# Fitting a nanobody to an acidic surface on a Leptospiraceae lipoprotein

A surface rich in carboxylates poses a chemical problem. Its polar groups are content in water, so a binder that covers them must replace the hydrogen bonds it displaces while also matching the surface's shape. The site considered here, where acidic residues mingle with aromatic ones across strands and loops, belongs to a membrane lipoprotein lipid attachment site-containing protein from a Leptospiraceae bacterium.

Target sequence: MKKILIALVALTLFAACGQSKKVTVVNNSGVDFTAIYASLPTSDEWGTARSGAVANNASEEISLYDFVEGQCSWDIGGETADGNYYSQREVNICEETTVTLVPGDLD

Starting nanobody: QVQLVESGGGLVRTGGSLRLSCAASGSDLSNVHRKWYRQAPGLQREWIATINPLGIAYYASSVEGRFTGSRENEETVYLYLNNLEPEDTAVYYCEVYFPKSGARYWGQGTQVTVSS

Co-folded model of the target and the binder:
Amino acid sequence: MKKILIALVALTLFAACGQSKKVTVVNNSGVDFTAIYASLPTSDEWGTARSGAVANNASEEISLYDFVEGQCSWDIGGETADGNYYSQREVNICEETTVTLVPGDLD
Amino acid sequence: QVQLVESGGGLVRTGGSLRLSCAASGSDLSNVHRKWYRQAPGLQREWIATINPLGIAYYASSVEGRFTGSRENEETVYLYLNNLEPEDTAVYYCEVYFPKSGARYWGQGTQVTVSS
Repeated sequence: MKKILIALVALTLFAACGQSKKVTVVNNSGVDFTAIYASLPTSDEWGTARSGAVANNASEEISLYDFVEGQCSWDIGGETADGNYYSQREVNICEETTVTLVPGDLD
Repeated sequence: QVQLVESGGGLVRTGGSLRLSCAASGSDLSNVHRKWYRQAPGLQREWIATINPLGIAYYASSVEGRFTGSRENEETVYLYLNNLEPEDTAVYYCEVYFPKSGARYWGQGTQVTVSS
């Protein structure tokens, strides 16, 4: 009569795995990037770099370890050696996992 | 609001050296890029150096190896100009750049004249 489902214990073992949100950033801007950045639209700072250098016509996958479930709107930027940025703002990274930066994205 | 003052320009002979300085005041400057540009008569303004908030400097190829940028503190940066040539004659500008908002502030510039 005591048929206890032991499956309830297994659910708690996976709660501690850090899930990061991954975004592929494609550099089609015409210039090399020194780093990739990502931040919330409400932030007045880009924060720390999410990548090393990304050459023109190359791509890099970044991992957003600070991603919070349901917070889908992000700004994505590439910094050039002269300190300029190419960016796309308010990208829905829950729906779009690839962001392509082009010459018109120069800030 | 940010205010910038460049100084340290002057007349120097070929092969000489100068130290330019840029003092900035106003808003929080802890996370801004400090950039140097120059503009010779009849030419477009040319980027020459960026000094990031950590004091790491990046240079245009035209000046790499001759010019050195440094950050004294949050307000003040320097540009050391070595082995100057007549082609380095220009007005030198410093910029404070807020990269997330895109805001840029410039000083009035300091004249560097290199004679043969």

All structures and binding effects described here came from computation rather than experiment. Numbering runs sequentially along each chain, without an antibody scheme. Each round changed the parent, meaning the best binder so far. The first parent had no reliably predicted position on the target.

## Round 1: Lys100Leu and Arg104Ala

The Lys100Leu, Arg104Ala variant was predicted to be a weaker binder than the parent. Both changes removed positive charge from CDR3, the third binding loop, which may have reduced attraction to the acidic target. Neither molecule docked reliably, so contacts could not test that idea.

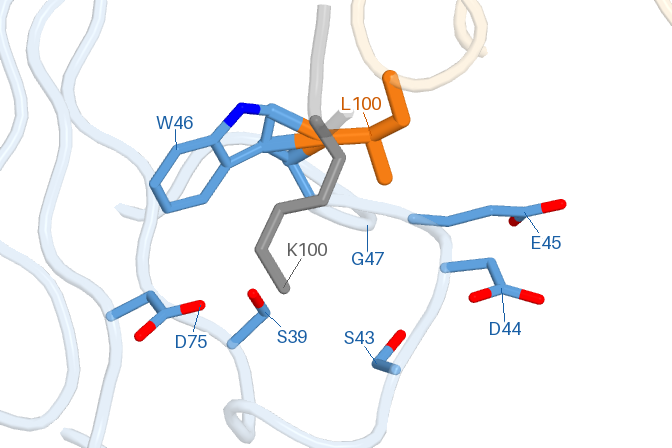
Lys100Leu is shown with target Ser39, Trp46 and Asp75, with the old side chain gray, the new one orange and target residues blue. These views use one predicted model apiece and draw its polar contacts as dashes; the text goes by what most predictions agree on, which may be fewer bonds.

## Round 2: Tyr97Arg and Lys100Leu

With Tyr97Arg and Lys100Leu, binding was likely to be poorer. This pair preserved the net charge of CDR3, suggesting that total charge alone was not enough. The placement stayed uncertain, and the parent was kept.

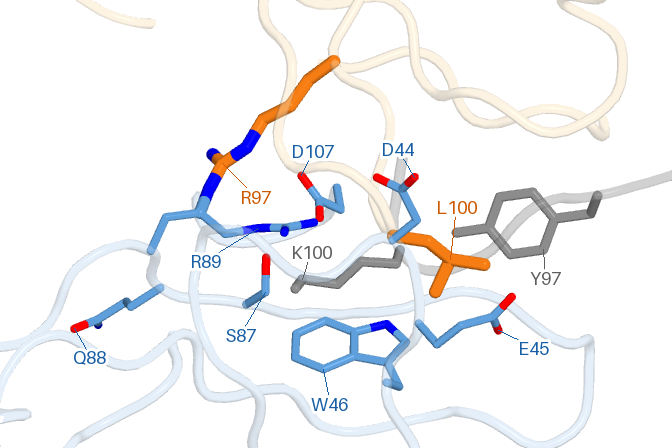
Tyr97Arg and Lys100Leu are shown with target Asp44, Trp46 and Arg89.

## Round 3: Lys100Leu

On its own, Lys100Leu lowered predicted affinity. Trading the lysine's long, amine-tipped chain for a branched hydrocarbon was therefore sufficient for a loss, though no dependable contacts showed why.

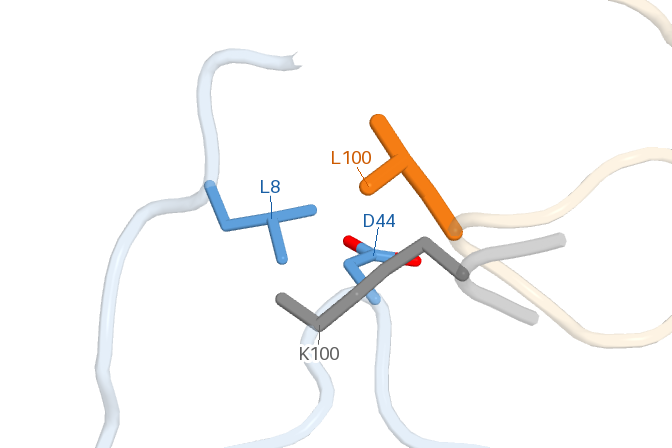
Lys100Leu is shown with target Leu8 and Asp44, the old binder laid onto the new pose.

## Round 4: Lys100Asn

The binder with Lys100Asn was a weaker prospect than the parent in the model, and it too lacked a settled position. Asparagine is polar but short and neutral, so the lysine's charge or reach probably mattered.

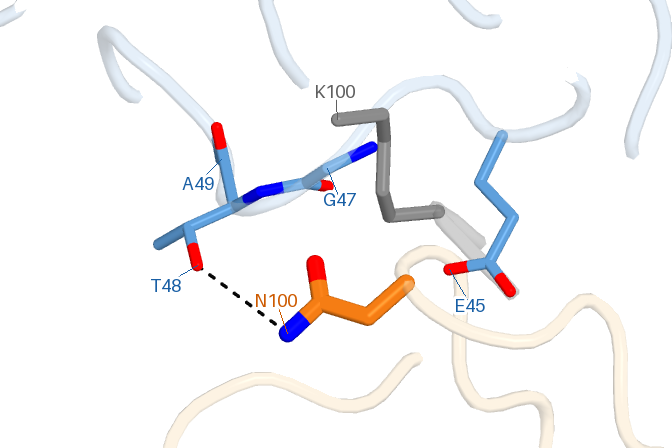
Lys100Asn is shown with target Glu45, Gly47 and Thr48, the old binder laid onto the new pose.

## Round 5: Tyr97Gln and Arg104His

For Tyr97Gln with Arg104His, predicted binding was essentially flat. CDR3 gave up a phenol ring and a guanidinium group at no evident net cost, but docking remained unresolved and the pair was not adopted.

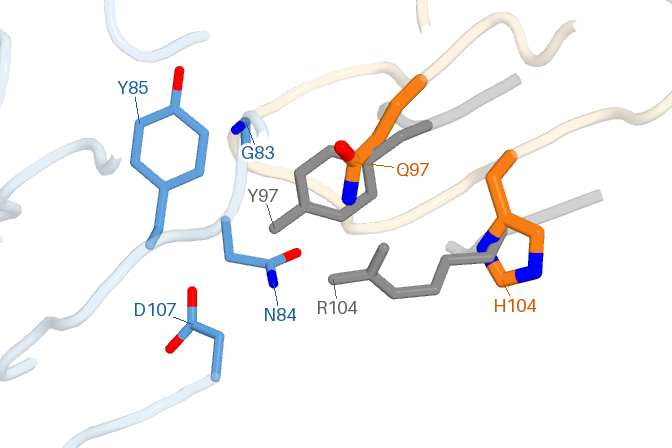
Tyr97Gln and Arg104His are shown with target Gly83, Asn84 and Tyr85.

## Round 6: Lys100Phe and Arg104Lys

In the presence of Lys100Phe and Arg104Lys, modelled binding appeared diminished. No trustworthy interface emerged. The loss resembled the earlier replacements of binder Lys100, although this round could not separate the changes.

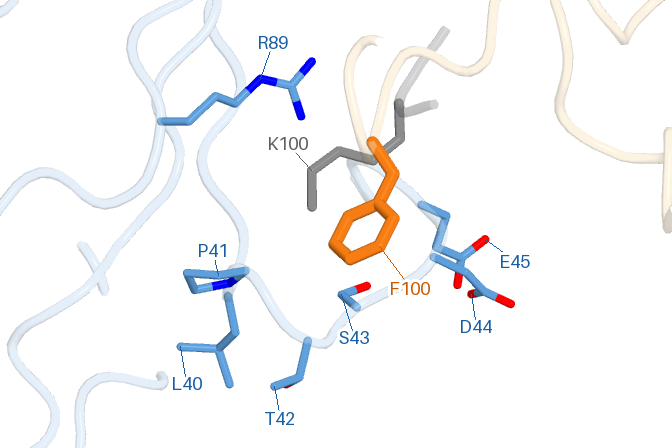
Lys100Phe is shown with target Leu40, Ser43, Asp44 and Arg89.

## Round 7: Tyr97Gly

The Tyr97Gly variant was predicted to bind more weakly than the parent. Glycine removes the side chain and loosens the backbone, perhaps leaving the base of CDR3 less ordered. There were no reliable contacts to consult.

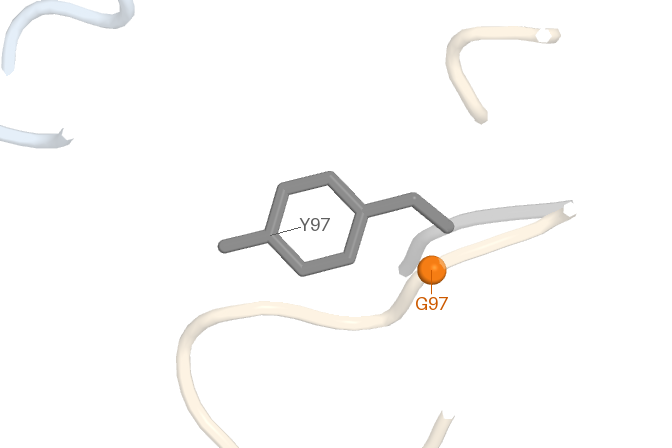
Tyr97Gly is shown with the old binder laid onto the new pose and no target residue close enough to draw.

## Round 8: Arg104Lys

With Arg104Lys alone, binding was likely to be comparable. The change conserved the charge, left docking uncertain and was not kept. Its neutrality pointed to Lys100Phe as the source of the loss in round 6.

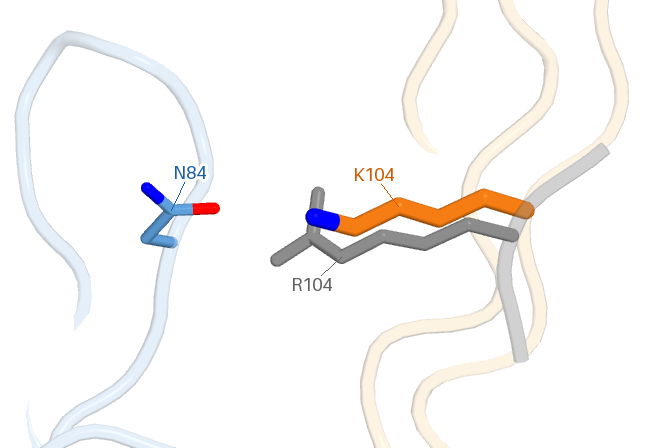
Arg104Lys is shown with target Asn84.

## Round 9: Tyr97Gln and Pro99Arg

Together, Tyr97Gln and Pro99Arg lowered predicted affinity. Adding positive charge to CDR3 was thus no guarantee of improvement. Without a credible pose or either change tested singly, the cause remained open, and the starting sequence was still the parent.

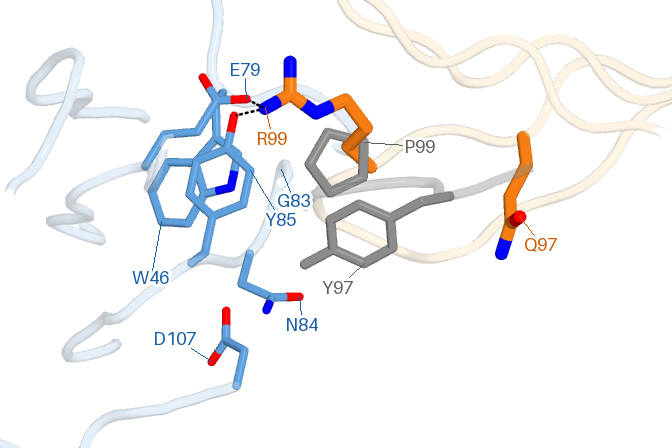
Tyr97Gln and Pro99Arg are shown with target Trp46, Glu79 and Tyr85.

## Round 10: Pro99Val

The binder with Pro99Val was a far stronger prospect in the model and became the parent. A well-defined complex appeared, in which binder Val99 rested against target Trp46 and Tyr85 and hydrogen-bonded to Trp46 through its own backbone. Valine's compact, nonpolar side chain suits aromatic neighbours, and removing proline's backbone constraint may have helped this version of CDR3 settle.

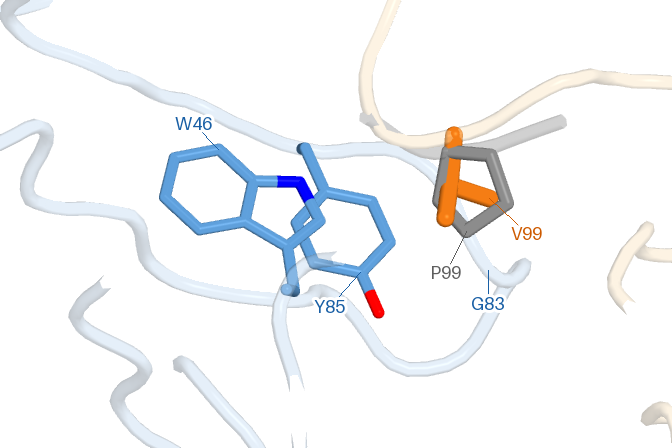
Pro99Val is shown with target Trp46, Gly83 and Tyr85.

## Round 11: His33Leu

For His33Leu, predicted binding was sharply down. In the parent, His33 of CDR1 lay against target Gly83 and hydrogen-bonded to its backbone. With leucine, the defined pose vanished. A hydrocarbon side chain cannot make that bond, and its branched shape may have fitted poorly where a flat ring had been.

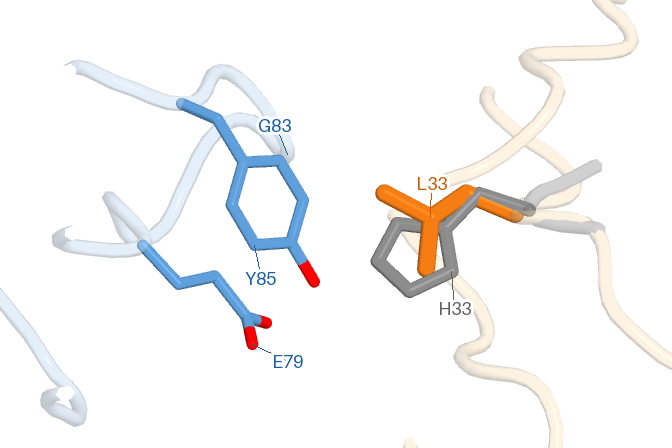
His33Leu is shown with target Glu79, Gly83 and Tyr85.

## Round 12: Thr50Asn

In the presence of Thr50Asn, modelled binding appeared enhanced, and the change was carried forward. Thr50 in CDR2 had hydrogen-bonded to the backbone of target Asp82. Asn50 bonded to the backbone of Ala81 instead and leaned on Asp82, a role suited to its longer, amide-bearing side chain.

The effects spread beyond that position. Binder His33 gave up its bond to target Gly83, gained one to Tyr85, and came into contact with Glu79 and Tyr85. Binder Val99 lost its hold on target Trp46. The benefit may therefore have come from a reseating of the whole interface.

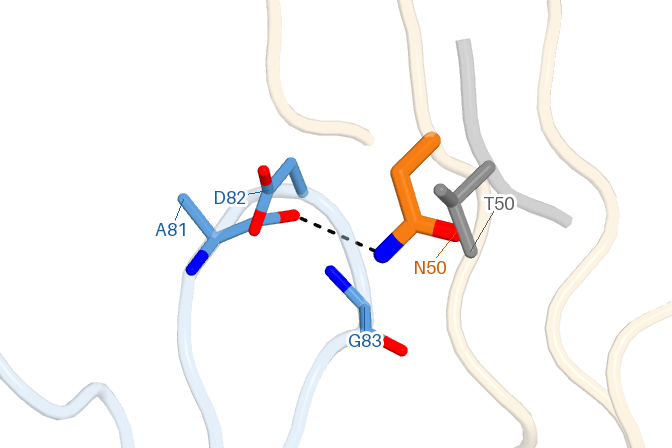
Thr50Asn is shown with target Ala81, Asp82 and Gly83.

## Round 13: His33Asn

The His33Asn variant was predicted to be much weaker than the parent. Histidine had nestled among target Glu79, Gly83 and Tyr85, whereas asparagine made only a hydrogen bond to Glu79. Binder Lys35 also lost target Gly83, and binder Tyr97 lost Tyr85. Taken with the leucine result, this suggested that the parent relied on both the ring's shape and its polarity.

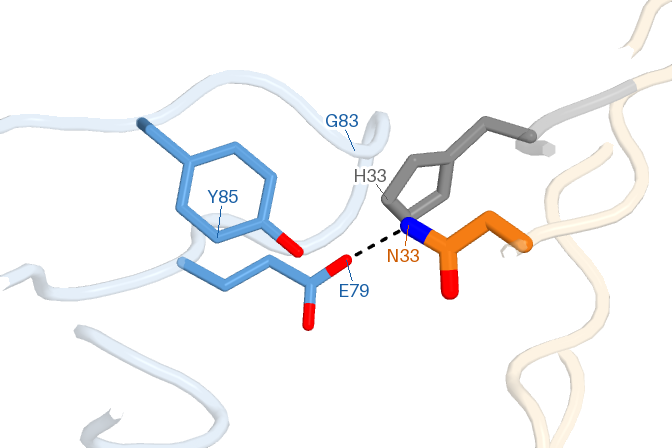
His33Asn is shown with target Glu79, Gly83 and Tyr85.

## Round 14: His33Pro and Lys100Trp

With His33Pro and Lys100Trp, binding was likely to be far poorer. No reliable pose survived, and the blame could not be divided between the changes.

Besides removing the histidine ring, the pair eliminated an extensive network. Binder Lys100 had formed a salt bridge with target Asp75 and hydrogen bonds to Ser39 and the backbones of Leu40 and Ser43. It lay along Asp44, Glu45, Trp46 and Arg89, and its own backbone bonded to Arg89. A slender chain ending in a cation suits such an oxygen-rich niche, which may also explain the earlier losses with leucine, asparagine and phenylalanine.

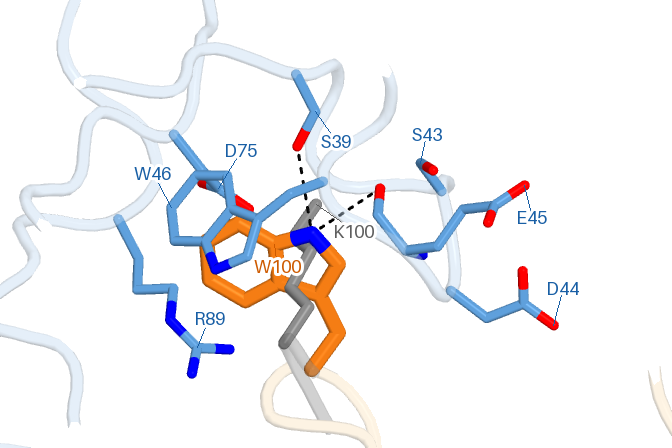
Lys100Trp is shown with target Ser39, Trp46, Asp75 and Arg89.

## Round 15: His33Asn and Val99Pro

Combined, His33Asn and Val99Pro left predicted affinity about unchanged, so the parent stayed. Binder Asn33 again bonded only to target Glu79, and binder Tyr97 again lost Tyr85. However, Pro99 touched both target Trp46 and Tyr85, where this parent's Val99 reached only Tyr85.

Since His33Asn alone had been very costly in the same parent, proline evidently compensated, perhaps through the Trp46 contact. The preference at position 99 thus depended on the rest of the binder.

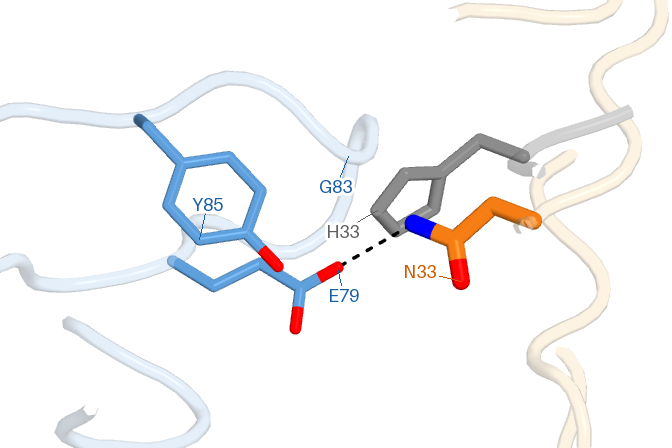
His33Asn is shown with target Glu79, Gly83 and Tyr85.

## Round 16: Tyr97Lys and Arg104Leu

The binder with Tyr97Lys and Arg104Leu was a stronger prospect in the model, and both changes entered the parent. Binder Tyr97 had lain against target Tyr85, while Arg104 hydrogen-bonded to target Asn84. Now Lys97 made the bond to Asn84, an amide well suited to a flexible donor, and Leu104 had no persistent partner. Binder Lys35 lost its contacts with target Gly83 and Asn84. This round alone could not assign the credit.

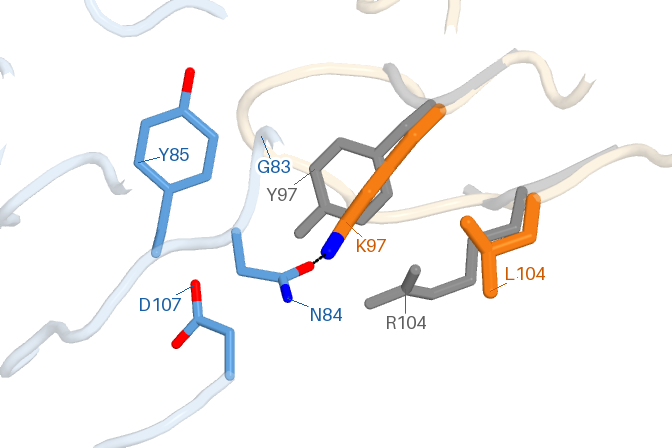
Tyr97Lys and Arg104Leu are shown with target Gly83, Asn84 and Tyr85.

## Round 17: His33Asn

For His33Asn in the new parent, predicted binding was again sharply down. Histidine had hydrogen-bonded to target Glu79 and Tyr85 and fitted against both and Gly83, but asparagine kept only the Glu79 bond. Binder Lys97 lost target Asn84, and Lys100 lost its side contact with target Arg89. Binder Lys35 regained target Gly83, which evidently did not make up the difference.

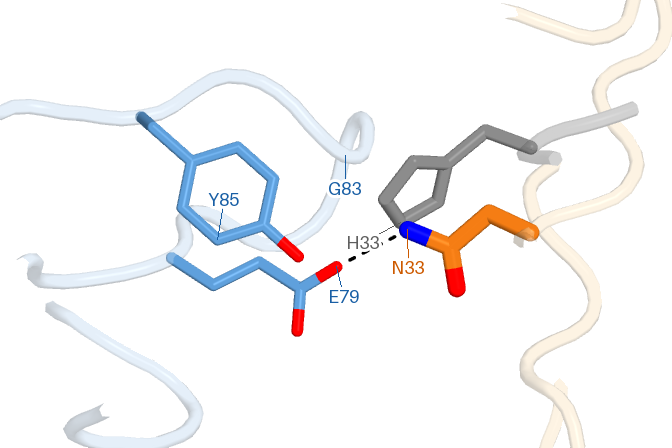
His33Asn is shown with target Glu79, Gly83 and Tyr85.

## Round 18: Leu104Arg

In the presence of Leu104Arg, modelled binding appeared unaffected, and leucine was retained. Neither residue held a lasting contact with the target, although binder Lys97 gained a hydrogen bond to the backbone of target Gly83. Because restoring the arginine preserved the predicted gain of round 16, that gain could be credited mainly to Tyr97Lys.

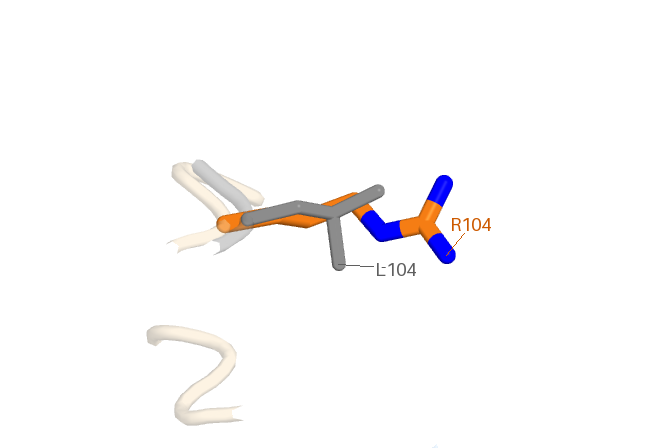
Leu104Arg is shown with no target residue close enough to draw.

## Round 19: Tyr58Ile

The Tyr58Ile variant was predicted to be far weaker than the parent and was discarded. Tyr58 in CDR2 had covered target Thr34 and Ala81, and with isoleucine the binder no longer docked convincingly. A broad ring probably spanned these small residues in a way that a shorter, branched side chain could not.

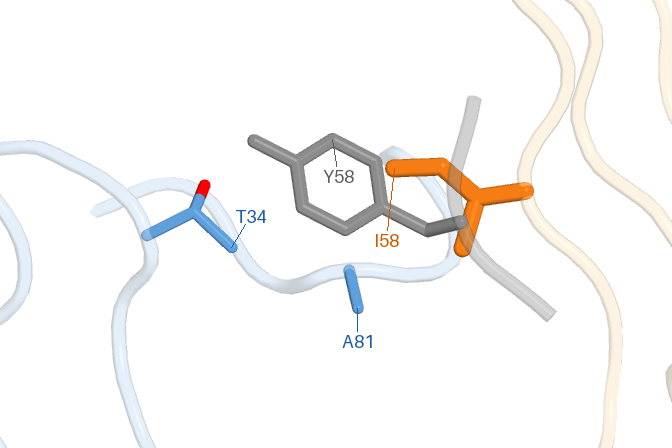
Tyr58Ile is shown with target Thr34 and Ala81.

## The resulting design

The best design was the parent from round 16, carrying Thr50Asn, Tyr97Lys, Pro99Val and Arg104Leu. It had a confidently modelled interface and was predicted to bind far better than the start.

Final nanobody: QVQLVESGGGLVRTGGSLRLSCAASGSDLSNVHRKWYRQAPGLQREWIANINPLGIAYYASSVEGRFTGSRENEETVYLYLNNLEPEDTAVYYCEVKFVKSGALYWGQGTQVTVSS

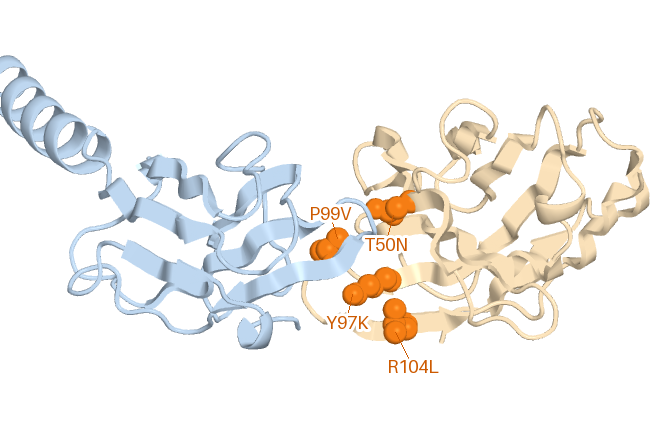
The whole final complex is shown with the target pale blue, the binder pale orange and side chains that differ from the start as orange spheres.

## What this target wants from a binder

The predictions favored a long cation at binder position 100, where lysine paired with target Asp75 and neighbouring oxygens despite the like charge of nearby Arg89. They favored histidine's polar ring at 33, against target Glu79, Gly83 and Tyr85, and tyrosine's broad ring at 58, over Thr34 and Ala81.

Hydrogen-bond donors served well at binder positions 50 and 97, with asparagine reaching the backbone of target Ala81 and lysine reaching Asn84. Position 99 suited a compact nonpolar residue against target Trp46 and Tyr85: valine alongside His33, or proline alongside Asn33 in one background. Binder Asn31 met target Glu45, Lys35 met Asp82, and framework Trp47 covered Ala81 and Asp82, though none of these was varied.

The predictions argued against neutral replacements for Lys100, losing the ring at 58, or replacing His33 without compensation. Position 104 was tolerant, and restoring its positive charge brought no benefit. Even on this acidic site, charge appeared to help mainly where it reached a specific partner.